The nanobody covered a patch of a Mor transcription activator domain-containing protein from Alphaproteobacteria, running from the end of one helix, along a strand and a loop, to the start of another helix. Every structure and outcome described here reflects a computed view of the interface, not a laboratory measurement.

Target sequence: MTAHPLDGVPASLIDVAETLGLRVALKLLQEYAGIEVPVPKHPDETHPFIRALGREDGYALCRMLGGNAIYVPNRKKGAKSDVLALQAVGKNREEIARILGISQRHVRRVANQDKPRQGDLFGT

Starting nanobody sequence: EVQLLESGGGEVQPGGSLRLSCAASGFTIRNYMMSWYRQAPGKQREWVSIIFGATFTGYAESVKGRFTISRDNAKNTLYLQMSSLRAEDTAVYYCARLLPDAGSYVNPNNVEYWGQGTLVTVKP

Predicted structure:
């Protein structure tokens, strides 16, 4: 079996895919694209993770990651959307780079893409 | 500042329909567990419905099949479509944003912000 079954899995979900299985990671991508999802330490049977992933996988996700948050990238909107979403929840450049699996320089470049160029600021 | 403003309540005959709206400001509703609760006269506030993520919805057994939660992310507005209304559905209905790391959504103590409420009266 090649490692290519994980090539559609963002860096932030690789540990989930390896520990709990690709299907769990793909369900998270389907449900929570573009959201930083807090993972509860103490879910009950009503929690969306338990209801959406099933009892076994839902509780396993919470045991693995309870007390943390997972950013689920929006694969269809590209890196700028993900960088802006993570900035909005207070992540710094180093954290964003780690979560998304890109360089800090790349994060900075993407965050600055729409800034006006100096020579274009004055048209009278 | 976070605000939740419910509307759409009123009087209706048994078997009738109403749609409640909750306009949210100060945050993006797509990013949060959003719920409806209700409080009948002399009763404790009880959970009615939840929406979170791309497809997750949940309903109290007493309303399942009759009520539908939805949202319009472009308008930042939560809805509750109520049909086949009964006298026991008479209550003040509240829009709610849950704590991000809540382990349960049926416990009103996990609500971070409440709306002002809108009264629904089903005539006997």
């Amino acid at each position: 079996m090649t490692a290519h079954p994980l090539d559609g899995v963002p860096a932030s979900l690789i540990d989930v895919a390896e520990t709990l299985g690709l299907r769990v990671a793909l369900k998270l991508l389907q449900e929570y694209a573009g959201i930083e999802v807090p993972v509860p330490k103490h879910p009950d049977e009503t929690h969306p993770f338990i209801r959406a992933l099933g009892r076994e996988d839902g509780y396993a996700l919470c045991r693995m990651l309870g007390g943390n948050a997972i950013y689920v990238p929006n694969r269809k909107k590209g890196a700028k959307s993900d960088v802006l979403a993570l900035q909005a929840v207070g992540k710094n450049r180093e954290e964003i780079a780690r979560i998304l699996g890109i360089s800090q320089r790349h994060v900075r470049r993407v965050a600055n893409q729409d800034k006006p160029r100096q020579g274009d600021l004055f048209g009278t | 500042e976070v605000q939740l403003l419910e509307s759409g309540g009123g009087e209706v005959q048994p078997g009738g329909s109403l749609r409640l709206s909750c306009a949210a400001s100060g945050f993006t509703i797509r990013n949060y567990m959003m719920s409806w609760y209700r409080q009948a006269p002399g009763k404790q506030r009880e959970w009615v419905s939840i929406i979170f993520g791309a497809t997750f919805t949940g309903y109290a057994e007493s309303v399942k099949g009759r009520f539908t939660i939805s949202r319009d992310n472009a308008k930042n507005t939560l809805y509750l479509q109520m049909s086949s209304l009964r006298a026991e559905d008479t209550a003040v209905y509240y829009c709610a944003r849950l704590l991000p790391d809540a382990g349960s959504y049926v416990n009103p103590n996990n609500v971070e912000y409440w709306g002002q409420g809108t009264l629904v009266t089903v005539k006997p």

Residues were numbered sequentially along each chain, without an antibody numbering scheme. At the start, the binder's CDR1 reached target Ala33, Ile35 and Pro48. CDR2 hydrogen-bonded to target Glu31 and set two aromatic rings against Pro48, while CDR3 lay across target Pro38 and the loop bearing Asp44, Thr46 and His47. All mutations were made in the binder, each round beginning from the best design so far.

The first round concerned Gly53 to Tyr, which was predicted to hurt binding severely. This CDR2 glycine had only grazed target Glu31, Tyr32 and Ile35, and with tyrosine the binder could not be placed reliably. There may have been no room for a ring, or the loop may have needed a backbone shape that glycine adopts more easily. The mutation was discarded.

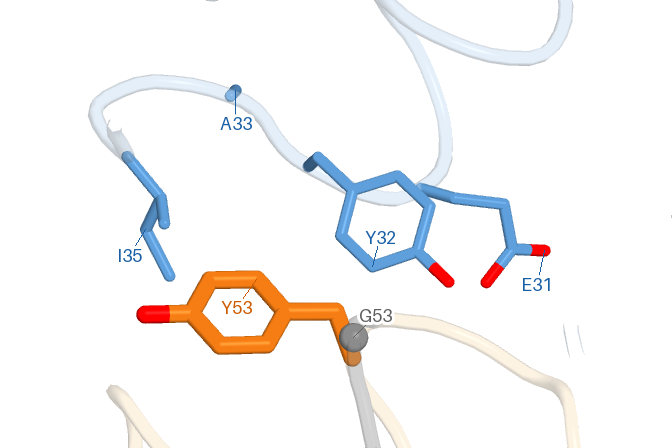
Binder Gly53 to Tyr, with the old residue in gray, the new side chain in orange, and target Glu31, Tyr32, Ala33 and Ile35 in blue. Dashes in these pictures mark polar contacts in a single prediction; a bond that most other predictions lack is treated as absent in the text.

For Asp101 to Met, in the second round, the direction of predicted binding was upward. The CDR3 aspartate had made only glancing contact with target Pro38 and Pro40, whereas methionine lay against Pro38, Val39, Gly67 and Asn68. A flexible, nonpolar chain plausibly suited these strand residues better than a short carboxylate, which is costly to remove from water. Met101 was carried forward.

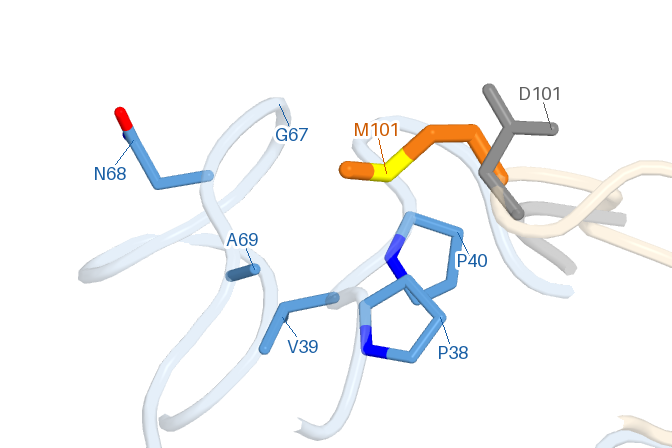
Binder Asp101 to Met beside target Pro38, Val39, Pro40, Gly67 and Asn68.

When Ala102 to Thr was introduced in the third round, predicted binding declined. Both residues hydrogen-bonded to target His47 through their backbone, so the contacts did not explain the loss. A branched side chain may have strained this part of CDR3, and alanine was retained.

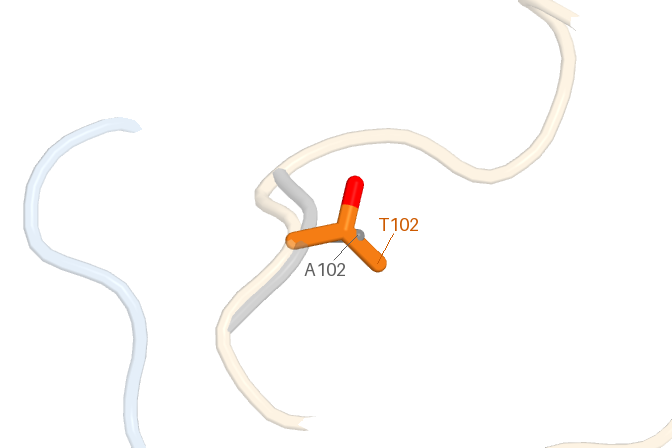
Binder Ala102 to Thr, with no target residue near enough to be drawn.

The fourth round paired Asn31 to Ser with Phe52 to Tyr, which together were expected to improve binding. In CDR1, Asn31 had brushed target Gly34 and Ile35, and serine brushed only Ile35. In CDR2, tyrosine preserved the packing of Phe52 against target Tyr32 and Pro48 but not against Val37, and its hydroxyl formed no evident hydrogen bond with the target. The contacts offered no clear cause, and neither mutation could be credited alone. Both were kept.

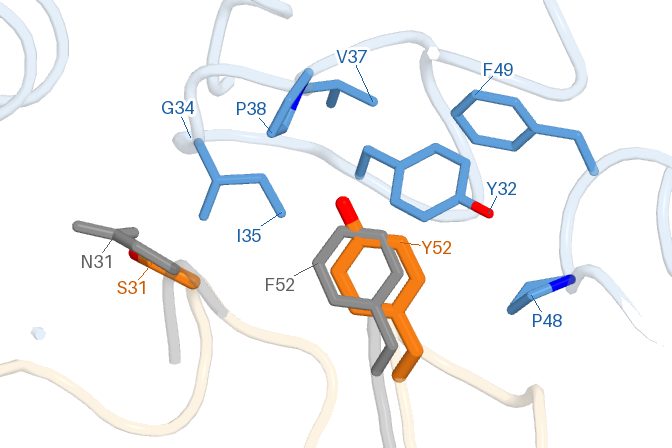
Binder Phe52 to Tyr and Asn31 to Ser near target Tyr32, Gly34, Ile35, Val37 and Pro48.

With Gly58 to Asn installed in the fifth round, the nanobody was predicted to be a superior binder. Neither residue at this CDR2 position made lasting contact with the target. Elsewhere, binder Tyr105 gained a hydrogen bond to target Thr46, and binder Ser104 lost one to target Asp44. The benefit was therefore probably indirect, perhaps a small change in how the loops settled. Asn58 joined Ser31, Tyr52 and Met101 in the best design so far.

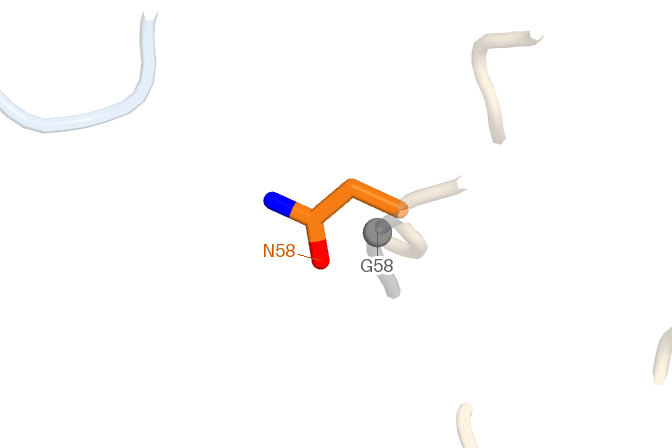
Binder Gly58 to Asn, with no target residue close enough to appear.

The sixth round turned to Tyr52 to Trp, which hurt modelled binding. The larger ring still met target Tyr32 and Pro48 and also reached Val37 and Phe49. Meanwhile, binder Ser104 regained its hydrogen bond to target Asp44, and binder Tyr105 lost its newly acquired bond to target Thr46. Accommodating the indole may have shifted the binder enough to outweigh the wider packing. Tyr52 stayed.

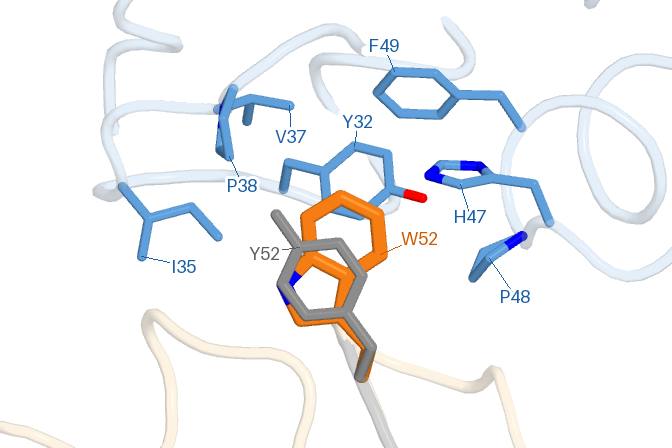
Binder Tyr52 to Trp among target Tyr32, Val37, Pro48 and Phe49.

Phe56 to Gly, in the seventh round, was expected to impair binding greatly. The CDR2 phenylalanine had rested against Pro48 and Arg51 on a target helix while its backbone hydrogen-bonded to target Glu31. The glycine variant yielded no dependable arrangement of the complex and was dropped. Removing the ring probably cost an anchoring surface and may also have loosened the loop.

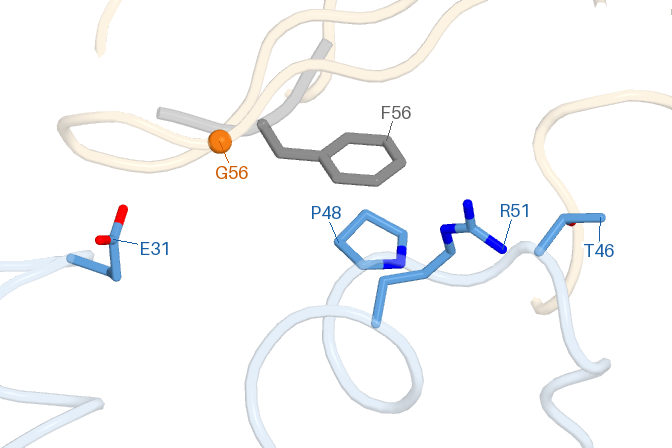
Binder Phe56 to Gly near target Glu31, Thr46, Pro48 and Arg51.

When Phe56 to Arg was introduced in the eighth round, predicted binding fell sharply. Again the binder's position was too uncertain for new contacts to be assigned. Arginine is large, but it lacks the nonpolar ring that had covered target Pro48, and it would bring positive charge near target Arg51. Size alone thus seemed insufficient, and Phe56 was retained.

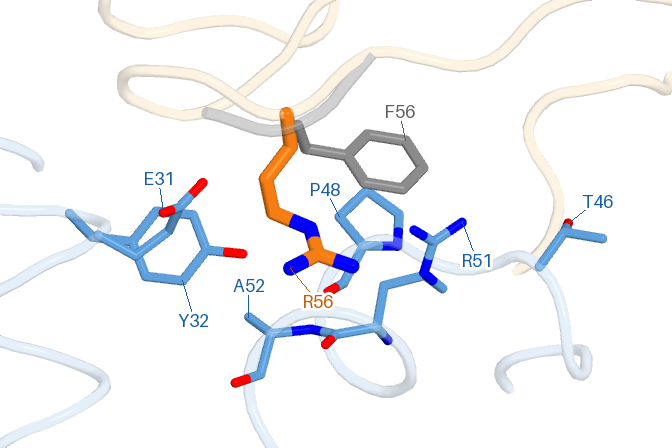
Binder Phe56 to Arg, overlaid on the earlier design's pose, with target Glu31, Tyr32, Pro48 and Arg51.

With Met101 to Leu in place, the ninth round gave a roughly equivalent binder by prediction. Leucine maintained contact with target Pro38, Val39 and Gly67 but not Asn68, and binder Ser31 settled more closely against target Ile35. The site appeared to accept either nonpolar chain. Without a clear gain, methionine remained.

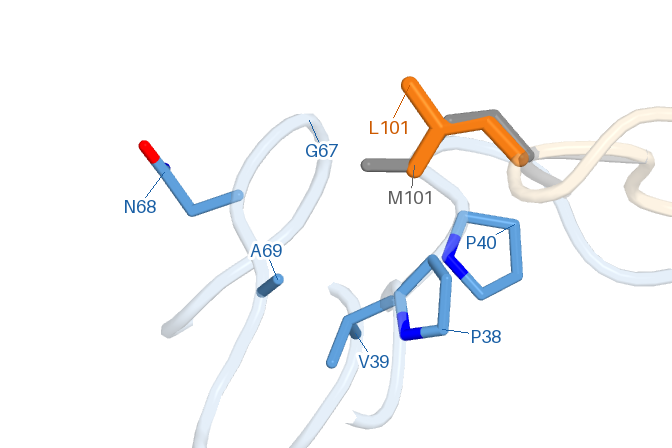
Binder Met101 to Leu facing target Pro38, Val39, Gly67 and Asn68.

The tenth round concerned Ala54 to Arg, which left computed binding essentially unchanged. Arginine preserved alanine's packing and backbone hydrogen bonds with target Glu31 and added a hydrogen bond to the backbone of target Gln30. Binder Ser31 again drew closer to target Ile35. This CDR2 position seemed to work mainly through its backbone, and the new bond may only have repaid the cost of ordering a long side chain. The mutation was not adopted.

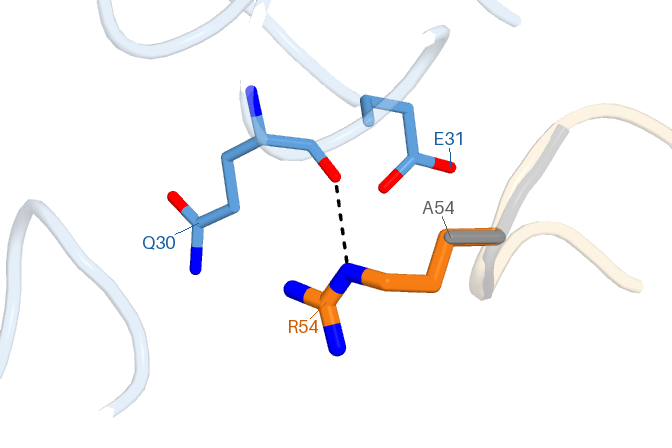
Binder Ala54 to Arg next to target Gln30 and Glu31.

For Ser104 to Arg, in the eleventh round, predicted binding moved steeply downward. Both side chains lay against target Asp44, and arginine formed no salt bridge despite the opposite charges. The contacts did not account for so large a drop, although a bulky residue may have disturbed the fit of CDR3 along the target loop. Serine was kept.

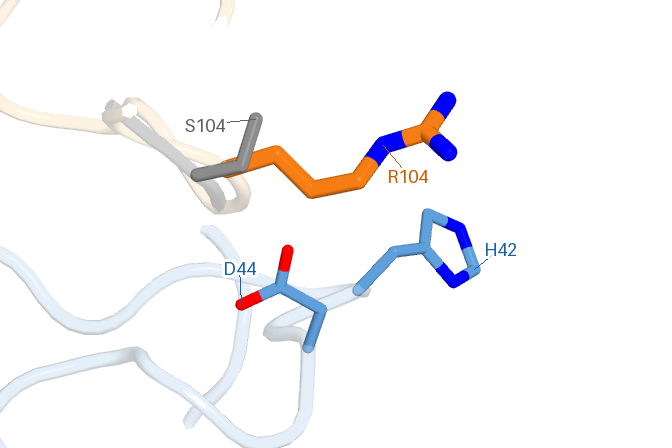
Binder Ser104 to Arg beside target His42 and Asp44.

When Met101 to Asp restored the starting residue in the twelfth round, modelled binding held about steady. Packing against target Pro38, Val39, Gly67 and Asn68 gave way to faint contact with Pro38, Val39 and Pro40. This qualified the second round: the advantage of methionine apparently depended on the rest of the binder, and the mutations accepted since may have made its packing dispensable. Met101 nevertheless stayed, as the reversal brought no clear gain.

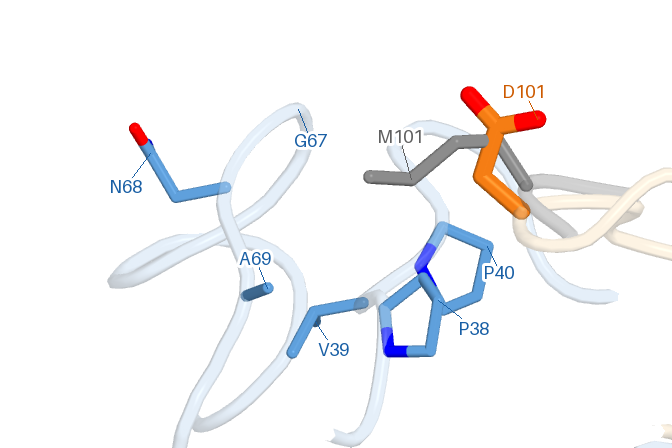
Binder Met101 to Asp near target Pro38, Val39, Pro40, Gly67 and Asn68.

The thirteenth round combined Ser31 to Thr with Phe56 to Met, a pair expected to impair binding severely. Threonine sat more firmly on target Ile35 than serine had. Methionine met target Glu31, Tyr32 and Ala52, giving up phenylalanine's contacts with Pro48 and Arg51 and its backbone bond to Glu31. Binder Tyr52 also left target Tyr32, binder Tyr105 lost a hydrogen bond to target Thr46, and binder Ser104 gained one to target Asp44. The earlier replacements of Phe56 made loss of its ring the likelier cause, but neither mutation was tested alone. Both were discarded.

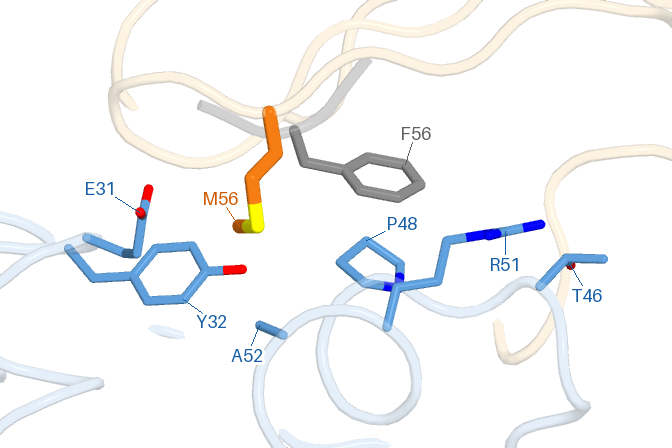
Binder Phe56 to Met with target Glu31, Tyr32, Pro48, Arg51 and Ala52.

With Tyr52 to Val and Gly103 to Ser installed in the fourteenth round, the nanobody was predicted to be a far inferior binder. Valine still touched target Tyr32 and Pro48, and serine kept the backbone bond to target Asp44 while adding contact with Pro43. Hydrogen bonds formed from binder Arg30 to the target Glu31 backbone and from binder Ser104 to target Asp44. However, binder Phe56 lost its backbone bond to target Glu31, and binder Tyr105 lost a bond to target Thr46. The missing ring, a less pliable CDR3, or both could have been responsible, and neither mutation was kept.

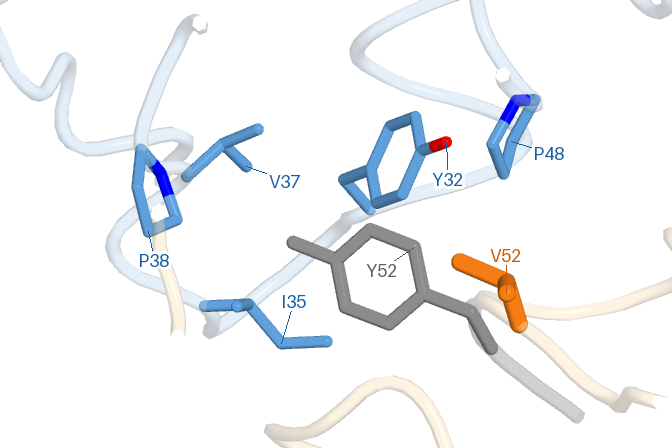
Binder Tyr52 to Val near target Tyr32, Ile35, Val37, Pro38 and Pro48.

The fifteenth round brought together Tyr52 to Trp and Met101 to Asp, which greatly hurt predicted binding. Tryptophan extended beyond target Tyr32 and Pro48 to Val37, His47 and Phe49, while aspartate exchanged methionine's packing for light contact with target Pro38 and Pro40. Binder Arg30 came away from target Ile35, and binder Ser104 regained its bond to target Asp44. Separately, tryptophan had caused a smaller loss and aspartate little change, so methionine's packing may have mattered more once position 52 was disturbed. The pair was rejected.

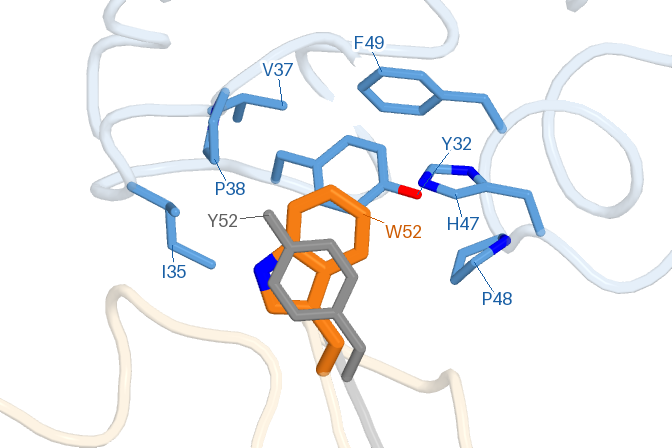
Binder Tyr52 to Trp against target Tyr32, Val37, His47, Pro48 and Phe49.

The best design overall came from the fifth round and carried Asn31 to Ser, Phe52 to Tyr, Gly58 to Asn and Asp101 to Met. Its predicted binding was far better than that of the starting nanobody, although the interface was modelled with only moderate confidence.

Final nanobody sequence: EVQLLESGGGEVQPGGSLRLSCAASGFTIRSYMMSWYRQAPGKQREWVSIIYGATFTNYAESVKGRFTISRDNAKNTLYLQMSSLRAEDTAVYYCARLLPMAGSYVNPNNVEYWGQGTLVTVKP

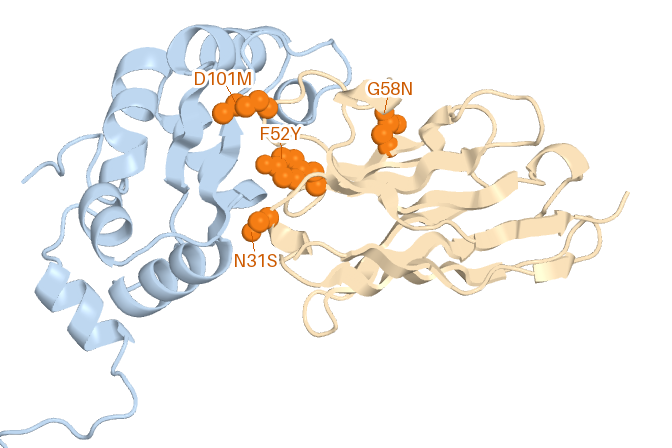
The final complex, with the target in pale blue, the binder in pale orange, and side chains that differ from the start as orange spheres.

Taken together, the predictions favored a binder that surrounded target Pro48 with Met33, Tyr52, Phe56 and Tyr105, hydrogen-bonded to target Glu31 through positions 54 to 56, and followed the target loop from Asp44 to His47 with positions 102 to 105. They favored phenylalanine at binder position 56, tyrosine over tryptophan at 52, and small residues at 53, 102 and 104, with less certain support for glycine at 103. Asparagine at 58 appeared to help indirectly. Methionine at 101 helped in some backgrounds, leucine matched it where tried, and position 54 accepted alanine or arginine. The predictions disfavored removing the ring at 56 or adding bulk at 53, 102 or 104, and did not reliably reward a side chain merely for touching more of the target.